User: The target is a bacterial Ltp family lipoprotein, with this sequence: DHTPLGNSSSSSKESSSNTNNTSSTFSQQQALRSAETYLKYSAFSKKGLINQLEFEGFSNSDATYAAEHCGADWNEQAFKCAQSYLLYSSFSYKGLVDQLKFEGFTSSQAEYGASKAYK

The starting binder is this nanobody, numbered sequentially along its chain: QVKLEESGGGLVQAGGSLRLSCAASGRTSGINEMGWFRQTPGKERELVAAIGIRRRSTHYADSVKGRFTISRDNAKSTVYLQMNSLKPEDTAVYYCAAVDFLEREAYWGPGTQVTVSS

In silico complex, binder last:
């Protein structure tokens, strides 16, 4: 337990002990809720989601926490992103892979997404 | 359903500028991305620029980077394409498009002609 404050008895967040595990802070939970909302309405790479959260004012550490705990499958995100591009544009296969890498997906994620969508 | 209307096209001398507007109306709450595409006769439409509505992202075709800027005004449900340093090869019909992520639908405007004379 490492509440960040002067440790007054008025805190209602004391729900766990400090064990050097991945317990979350209030700011991390706010970032996570924001990430979940973004993913409901758009597909993101991990890097792209972190960047979006930082733009809203979350620290890098909170944004990274959110991206790591939001439950996203980044391969599936690349697939969803590729599907969106193919809804309204033509791409060569290599062009689609390159576009996904531009969005911040790793090469393997981009290949996964493009190969699954390009059928 | 979503209706897209473009404006701002026309004839311009090489080196000149134009600003295209695309207004979206109808059921726009699910739109998560809008963009501009262009097409010349006998070729497929190609992406020119796209902008996220629900996320801060922009993308540009290599051929227009540094010359074109896409922007949006969410209050007016409108996206803009500022086209500077125009070249004859930019001549095309420019189409606005919008993507509804939840419905998995794409919507297109009727297109506006841009002609760049040499």
């Amino acid at each position: 337990d490492h509440t960040p404050l002067g440790n007054s008895s008025s805190s209602s967040k004391e729900s766990s002990s400090n064990t050097n595990n991945t317990s979350s802070t209030f700011s991390q939970q706010q970032a996570l809720r924001s990430a979940e909302t973004y993913l409901k309405y758009s597909a993101f790479s991990k890097k792209g989601l972190i960047n979006q959260l930082e733009f809203e004012g979350f620290s890098n550490s909170d944004a990274t926490y959110a991206a790591e705990h939001c439950g996203a499958d980044w391969n599936e995100q690349a697939f969803k992103c590729a599907q969106s591009y193919l809804l309204y544009s033509s791409f060569s296969y290599k062009g689609l892979v390159d576009q996904l890498k531009f969005e911040g997906f790793t090469s393997s994620q981009a290949e996964y997404g493009a190969s699954k969508a390009y059928k | 359903q979503v209706k897209l209307e473009e404006s701002g096209g026309g004839l311009v001398q090489a080196g000149g500028s134009l600003r295209l507007s695309c207004a979206a109306s109808g059921r726009t709450s699910g739109i998560n991305e809008m963009g501009w595409f262009r097409q010349t006769p006998g070729k497929e439409r190609e992406l020119v620029a796209a902008i996220g509505i629900r996320r801060r992202s922009t993308h540009y075709a290599d051929s227009v980077k540094g010359r074109f800027t896409i922007s949006r005004d969410n209050a007016k449900s409108t996206v803009y394409l500022q086209m500077n340093s125009l070249k004859p090869e930019d001549t095309a019909v420019y189409y606005c498009a919008a993507v509804d992520f939840l419905e998995r639908e794409a919507y297109w405007g009727p297109g506006t002609q841009v002609t760049v004379s040499s």

Advisor: All structures and binding effects here are inferred by computation, not observed in experiments.

User: How do T to N at position 58, F to M at position 101 and A to Y at position 106 together alter the binder's interaction with the target?

Advisor: The predicted interaction is diminished. These mutations add an amide to CDR2, remove one ring from CDR3 and add another there. Neither the mutant nor its parent, the starting design, has a reliable pose, so contacts cannot explain the loss. The parent stays.

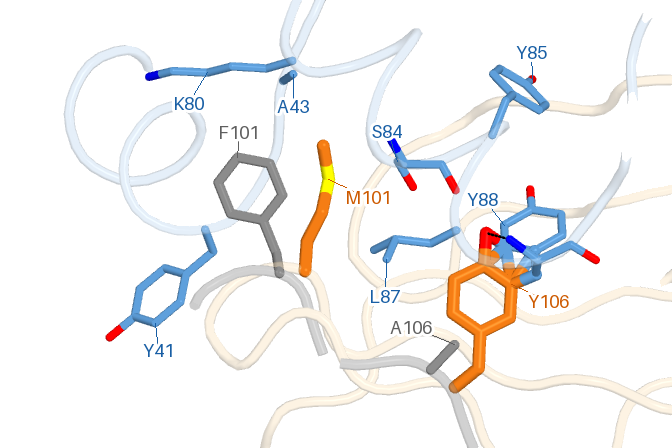
The mutations at binder positions 101 and 106, with old side chains gray, new ones orange, and target residues including Y41 and Y88 blue. Dashes in these pictures mark polar contacts in a single prediction; the text counts only contacts that most of the models share.

User: Do R to Y at position 55 and R to Q at position 104 leave binding intact?

Advisor: No, they are predicted to impair it. CDR2 and CDR3 each give up a positive charge, but with the placement still uncertain, neither mutation can be blamed. Both are dropped.

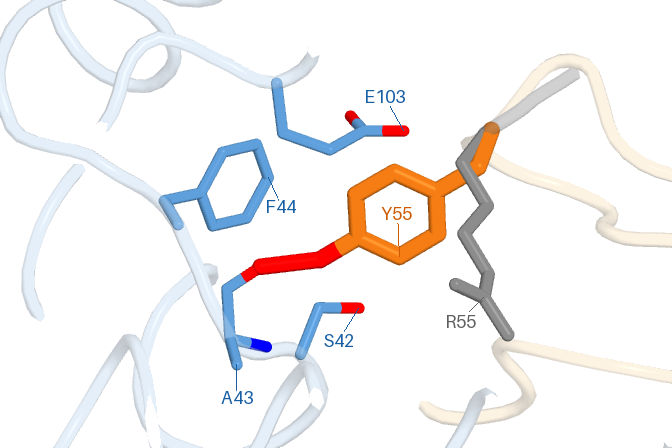
R to Y at position 55 near target F44 and E103, with the parent laid onto the new pose.

User: What happens to affinity with R to Y at position 54, V to T at position 99 and F to L at position 101?

Advisor: Predicted affinity falls. CDR2 trades a charge for a ring, while CDR3 gains a hydroxyl and loses a ring. No dependable pose shows which matters, and the parent is kept.

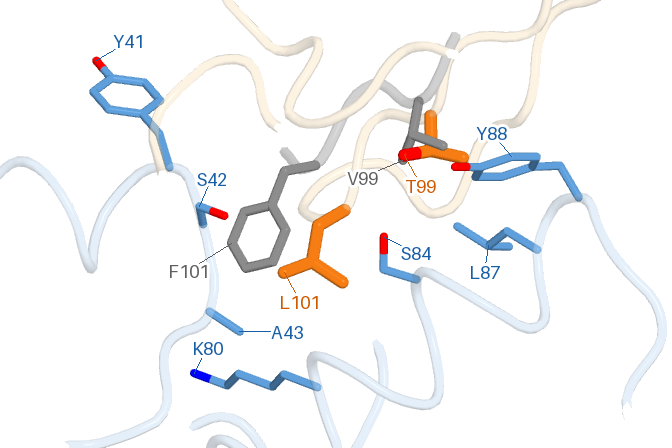
The mutations at binder positions 99 and 101, with target Y41, L87 and Y88.

User: How would you classify the mutant with E to M at position 33, F to Y at position 101 and R to G at position 104?

Advisor: Affinity-reducing, by prediction. It removes an acid from CDR1 and gives CDR3 a hydroxyl and a flexible glycine. Its position on the target is unresolved, leaving the cause open, and it is set aside.

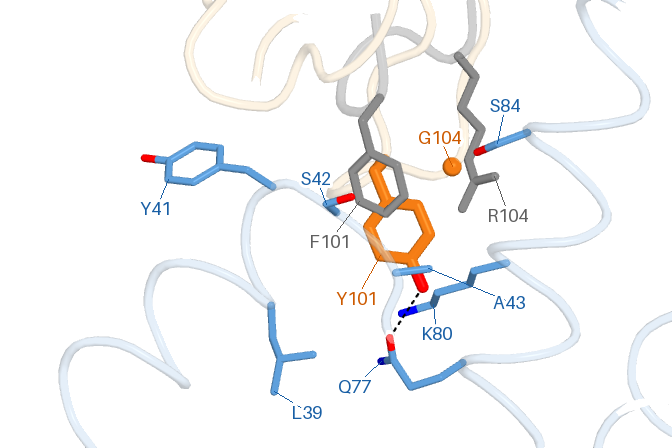
The mutations at binder positions 101 and 104, with target Y41, K80 and S84.

User: Explain what L to I at position 102 does to binding.

Advisor: It impairs modelled binding. This CDR3 side chain keeps its size and hydrophobicity but branches closer to the backbone. There are no trustworthy contacts to interpret, and L102 stays.

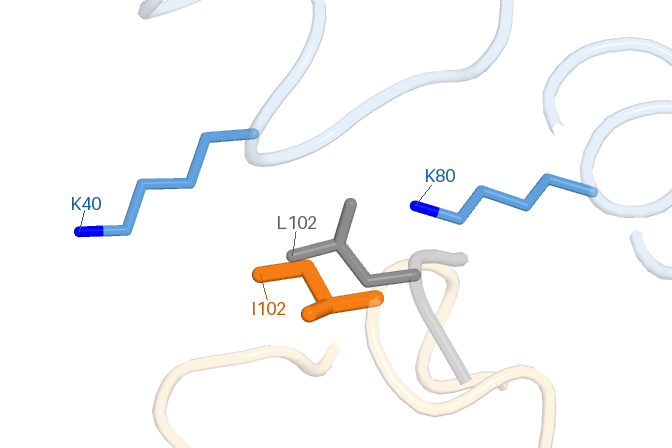
L to I at position 102 near target K40 and K80, with the parent laid onto the new pose.

User: How do N to D at position 32 and I to L at position 53 alter the interaction?

Advisor: The computed interaction is diminished. CDR1 gains a negative charge and a CDR2 side chain changes shape. The binder still has no settled placement to explain this, and the pair is not kept.

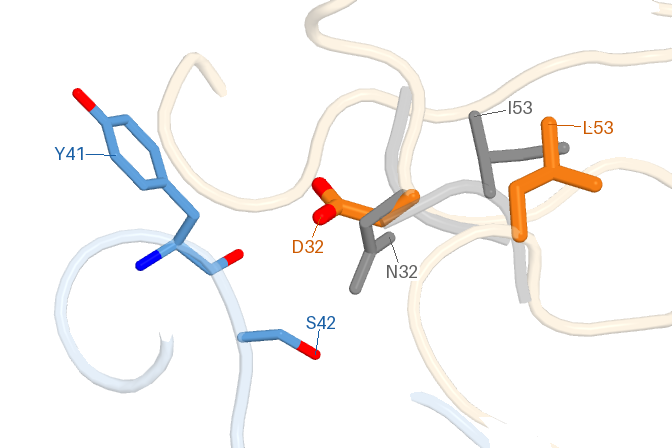
The mutations at binder positions 32 and 53, with target Y41 and S42.

User: Does F to L at position 101, on its own, leave binding intact?

Advisor: No, predicted binding suffers. Leucine keeps this CDR3 position hydrophobic, so the size or flat face of the ring may matter, although no reliable pose confirms that. F101 stays.

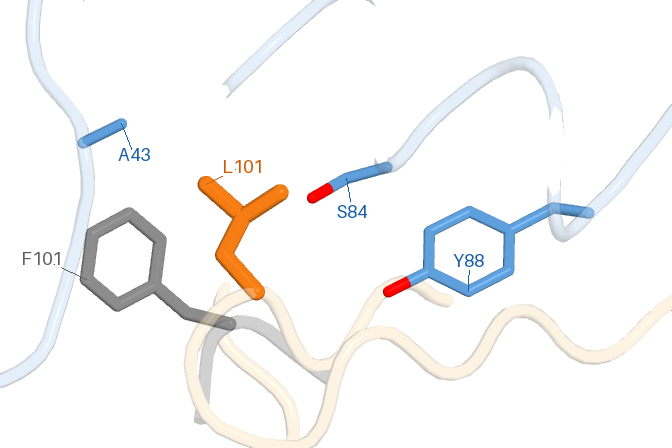
F to L at position 101 near target A43, S84 and Y88, with the parent laid onto the new pose.

User: What happens to affinity with L to V at position 102?

Advisor: Predicted affinity holds about steady. Valine branches near the backbone just as isoleucine does, so branching alone does not account for the earlier loss here. The pose remains uncertain and the parent is unchanged.

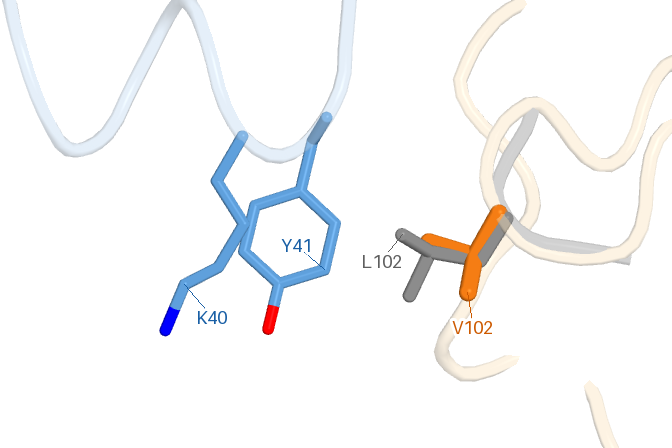
L to V at position 102, with target K40 and Y41.

User: How would you classify A to S at position 106?

Advisor: Affinity-reducing in the model. The mutation only adds a hydroxyl near the end of CDR3, and without a credible pose the loss is unexplained. A106 stays.

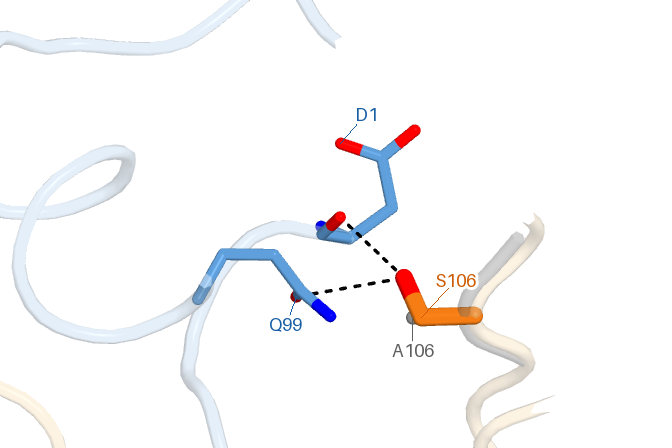
A to S at position 106 with target D1 and Q99, the parent laid onto the new pose.

User: Explain what S to D at position 29 does to binding.

Advisor: It enhances predicted binding, and the binder now takes up a defined pose. The new D29 in CDR1 only grazes target Y41, which seems too little to explain the gain. The acid may instead influence the loop's shape or the binder's charge balance. This mutant becomes the parent.

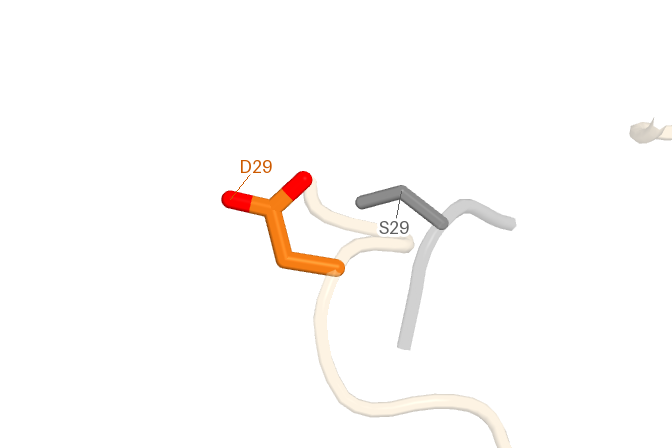
S to D at position 29, with no target residue close enough to be drawn.

User: How do D to V at position 29, N to G at position 32 and F to S at position 101 alter the interaction?

Advisor: The predicted interaction is greatly diminished, and the pose is lost. In the parent, binder N32 hydrogen-bonds to target S42 and the backbone of Y41, while binder F101 rests against target Y41, S42, A43 and K80. Glycine and serine plausibly offer too little to replace them, and the helpful D29 goes too. The causes cannot be separated, and the parent stays.

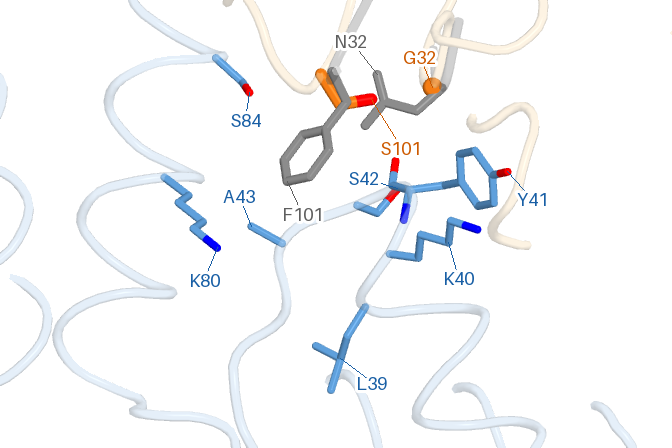
The mutations at binder positions 32 and 101 near target Y41, S42 and A43, laid onto the parent's pose.

User: Do E to D at position 33, A to P at position 98 and F to W at position 101 leave binding intact?

Advisor: No, they severely impair modelled binding and leave no clear pose. In the parent, binder E33 brushes target Y88 and binder A98 makes no lasting contact. Proline might distort the base of CDR3, or tryptophan might crowd the site F101 occupies. None of the mutations is kept.

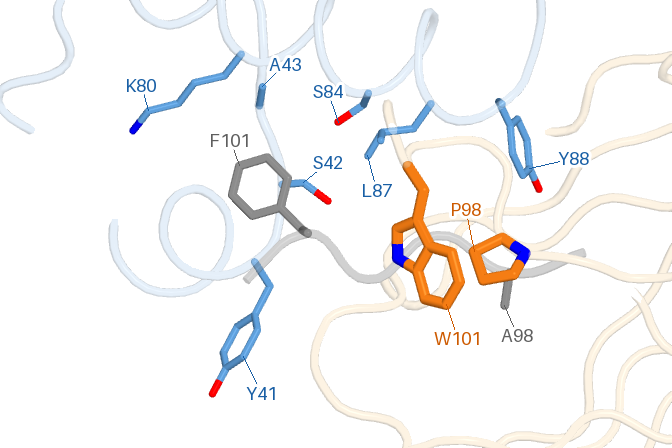
The mutations at binder positions 98 and 101 near target Y41, K80 and Y88, laid onto the parent's pose.

User: What happens to affinity with E to L at position 33 alone?

Advisor: Predicted affinity falls sharply, and the placement becomes uncertain. The light contact between binder E33 and target Y88 does not explain so large an effect. This parent keeps E33.

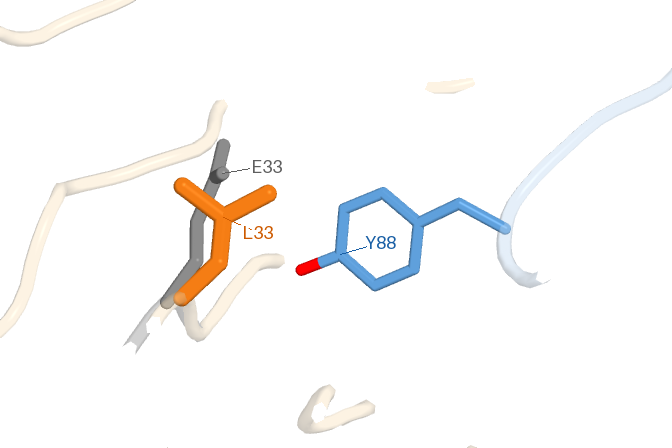
E to L at position 33 beside target Y88, laid onto the parent's pose.

User: How would you classify F to T at position 101, R to E at position 104 and E to F at position 105 together?

Advisor: Strongly affinity-reducing, by prediction, with no reliable pose left. Binder R104 lies against target K80, a like charge, and binder E105 just reaches target L87. An acid near K80 and a ring near L87 look reasonable, but F101 and its packing disappear at the same time, which may outweigh any benefit. The parent stands.

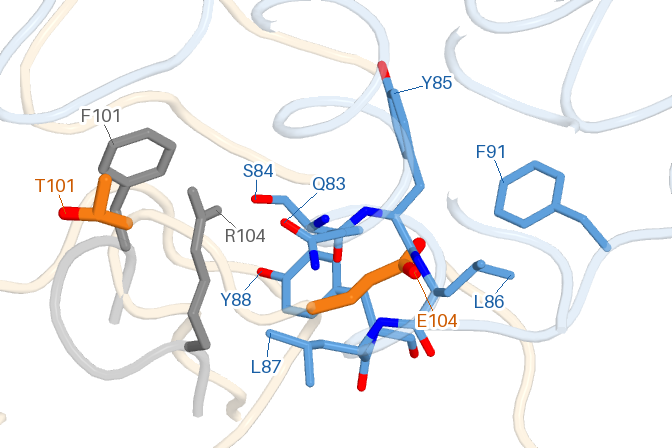
The mutations at binder positions 101 and 104 with target S84, L87 and Y88, laid onto the parent's pose.

User: Explain what N to D at position 32 does to binding on its own.

Advisor: It enhances computed binding. Binder N32 hydrogen-bonds to target S42 and the Y41 backbone, whereas D32 simply packs against S42. Elsewhere, binder R54 gains packing on target Y38, so the benefit may come from the loops settling differently. The same mutation was part of a losing pair in the starting design, which suggests its surroundings matter. D32 joins D29 in the parent.

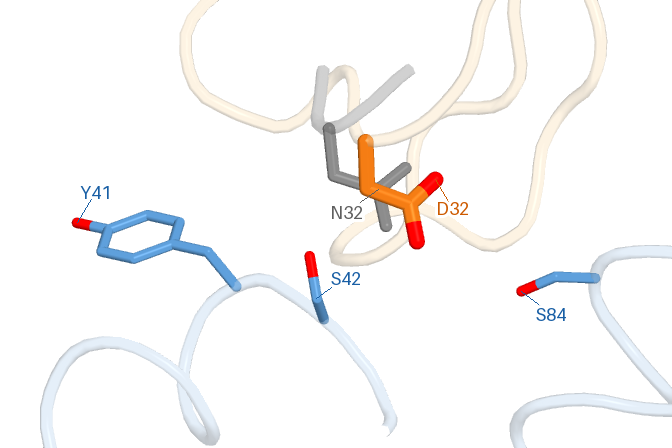
N to D at position 32, with target Y41, S42 and S84.

User: How does S to N at position 57 alter the interaction?

Advisor: The predicted interaction is essentially unaltered. Binder S57 in CDR2 skims target E103, and the longer N57 packs against it and forms a hydrogen bond. That bond may only repay the cost of displacing water from both polar groups. S57 stays.

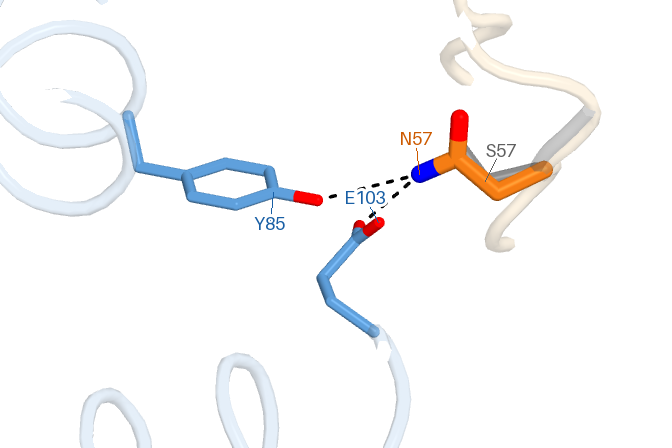
S to N at position 57 near target Y85 and E103, with the parent laid onto the new pose.

User: Do E to L at position 33 and R to Y at position 54 together leave binding intact?

Advisor: Yes, and they are predicted to improve it greatly. In this parent, binder E33 hydrogen-bonds to target Y88, whereas L33 nestles against target S84, Y85 and Y88, whose rings suit a hydrophobic side chain. Binder Y54 keeps the arginine's packing on target Y38 and Y41 and extends it to S42 and F44.

The wider interface shifts too. Binder D29 packs on target Y41, D32 hydrogen-bonds to target S84, and the G35 backbone bonds to target Y88. Binder R104 leaves the like charge of target K80, while binder A106 and W108 lose their packing on target L87 and Y88, respectively.

Leucine at 33 did badly before D32 and Y54 were present, so it appears to need one or both. Neither mutation earns the credit alone, and both enter the parent.

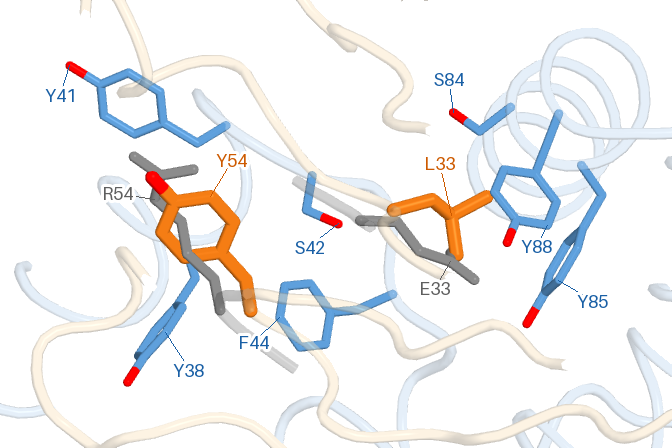
The mutations at binder positions 33 and 54, with target Y38, Y41, F44, Y85 and Y88.

User: What happens to affinity with L to K at position 33?

Advisor: Predicted affinity drops steeply, and the pose no longer holds. Lysine probably cannot reproduce leucine's fit against target S84, Y85 and Y88, where no acid is on hand to pair with its positive tip. L33 stays.

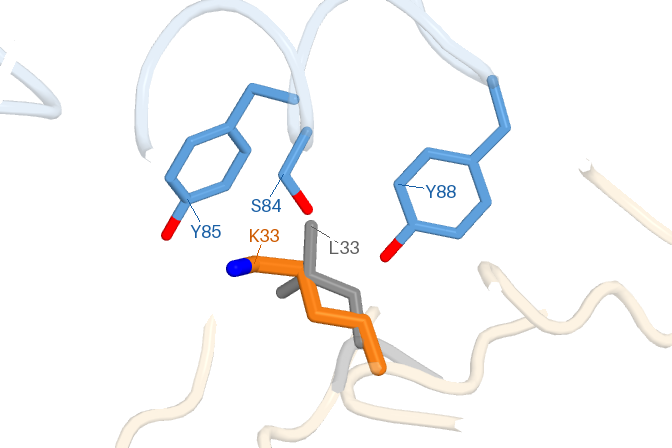
L to K at position 33, with target S84, Y85 and Y88.

User: How would you classify G to S at position 52, I to L at position 53 and R to Q at position 104 together?

Advisor: Affinity-enhancing, by prediction. Binder S52 lightly meets target S42, where glycine had no steady contact, and position 53 has no lasting contact before or after. Binder R104 packs on target Q83 and L87 and hydrogen-bonds to S84, while Q104 keeps only the L87 packing.

Elsewhere, binder D32 switches its hydrogen bond from target S84 to S42, and binder R55 and R56 gain bonds to target Y85 and N51, respectively. Packing is lost between binder Y54 and target F44, and between binder A97 and target Y88. A better-seated CDR2 could explain the gain, but no mutation is isolated. All are carried forward.

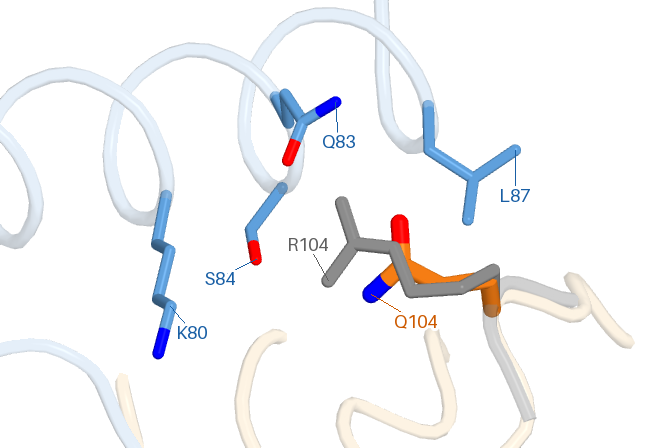
R to Q at position 104, with target K80, Q83, S84 and L87.

User: Which design is best overall?

Advisor: This latest mutant, which has a confidently modelled interface and is predicted to bind far better than the start. It carries D29, D32, L33, S52, L53, Y54 and Q104, and its sequence is: QVKLEESGGGLVQAGGSLRLSCAASGRTDGIDLMGWFRQTPGKERELVAAISLYRRSTHYADSVKGRFTISRDNAKSTVYLQMNSLKPEDTAVYYCAAVDFLEQEAYWGPGTQVTVSS

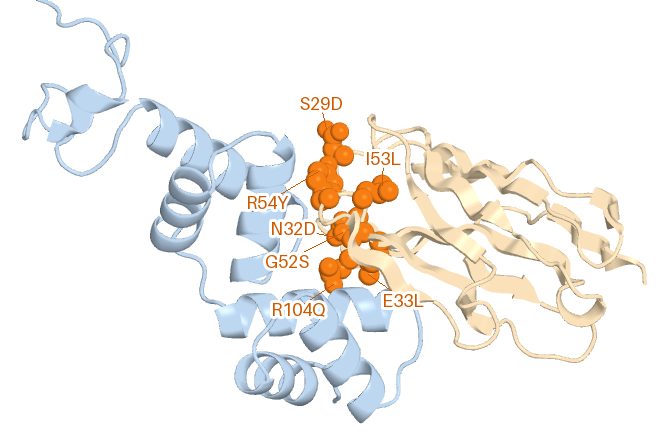
The whole final complex, target pale blue and binder pale orange, with side chains that differ from the start as orange spheres.

User: What does this target want from a binder?

Advisor: The predictions favor hydrophobic and aromatic side chains over two tyrosine-rich patches. Around target Y85, L87 and Y88, the binder supplies L33, A50, V99 and the framework residues F37 and L47, while its backbone at G35, W36 and A49 hydrogen-bonds to Y88. Along target Y38 to A43, it supplies the rings of Y54 and F101, helped by L102. Aspartates at binder positions 29 and 32 each improve predicted binding, and they meet target Y41 and S42.

Polar CDR2 residues complete the modelled interface. Binder R55 forms a salt bridge with target E103 and hydrogen-bonds to S42, Y85 and the A43 backbone. Binder R56 bonds to target N51 and Q52, S57 to target E103, and H59 and the T58 backbone to target Q99.

The predictions argue against lysine at binder position 33 and against replacing F101, since every mutant lacking it fares worse, though most carry other mutations too. They show no reward for lengthening S57 to asparagine. Above all, they favor combinations that fit together: leucine at 33 pays off alongside D32 and Y54, and is best avoided without them.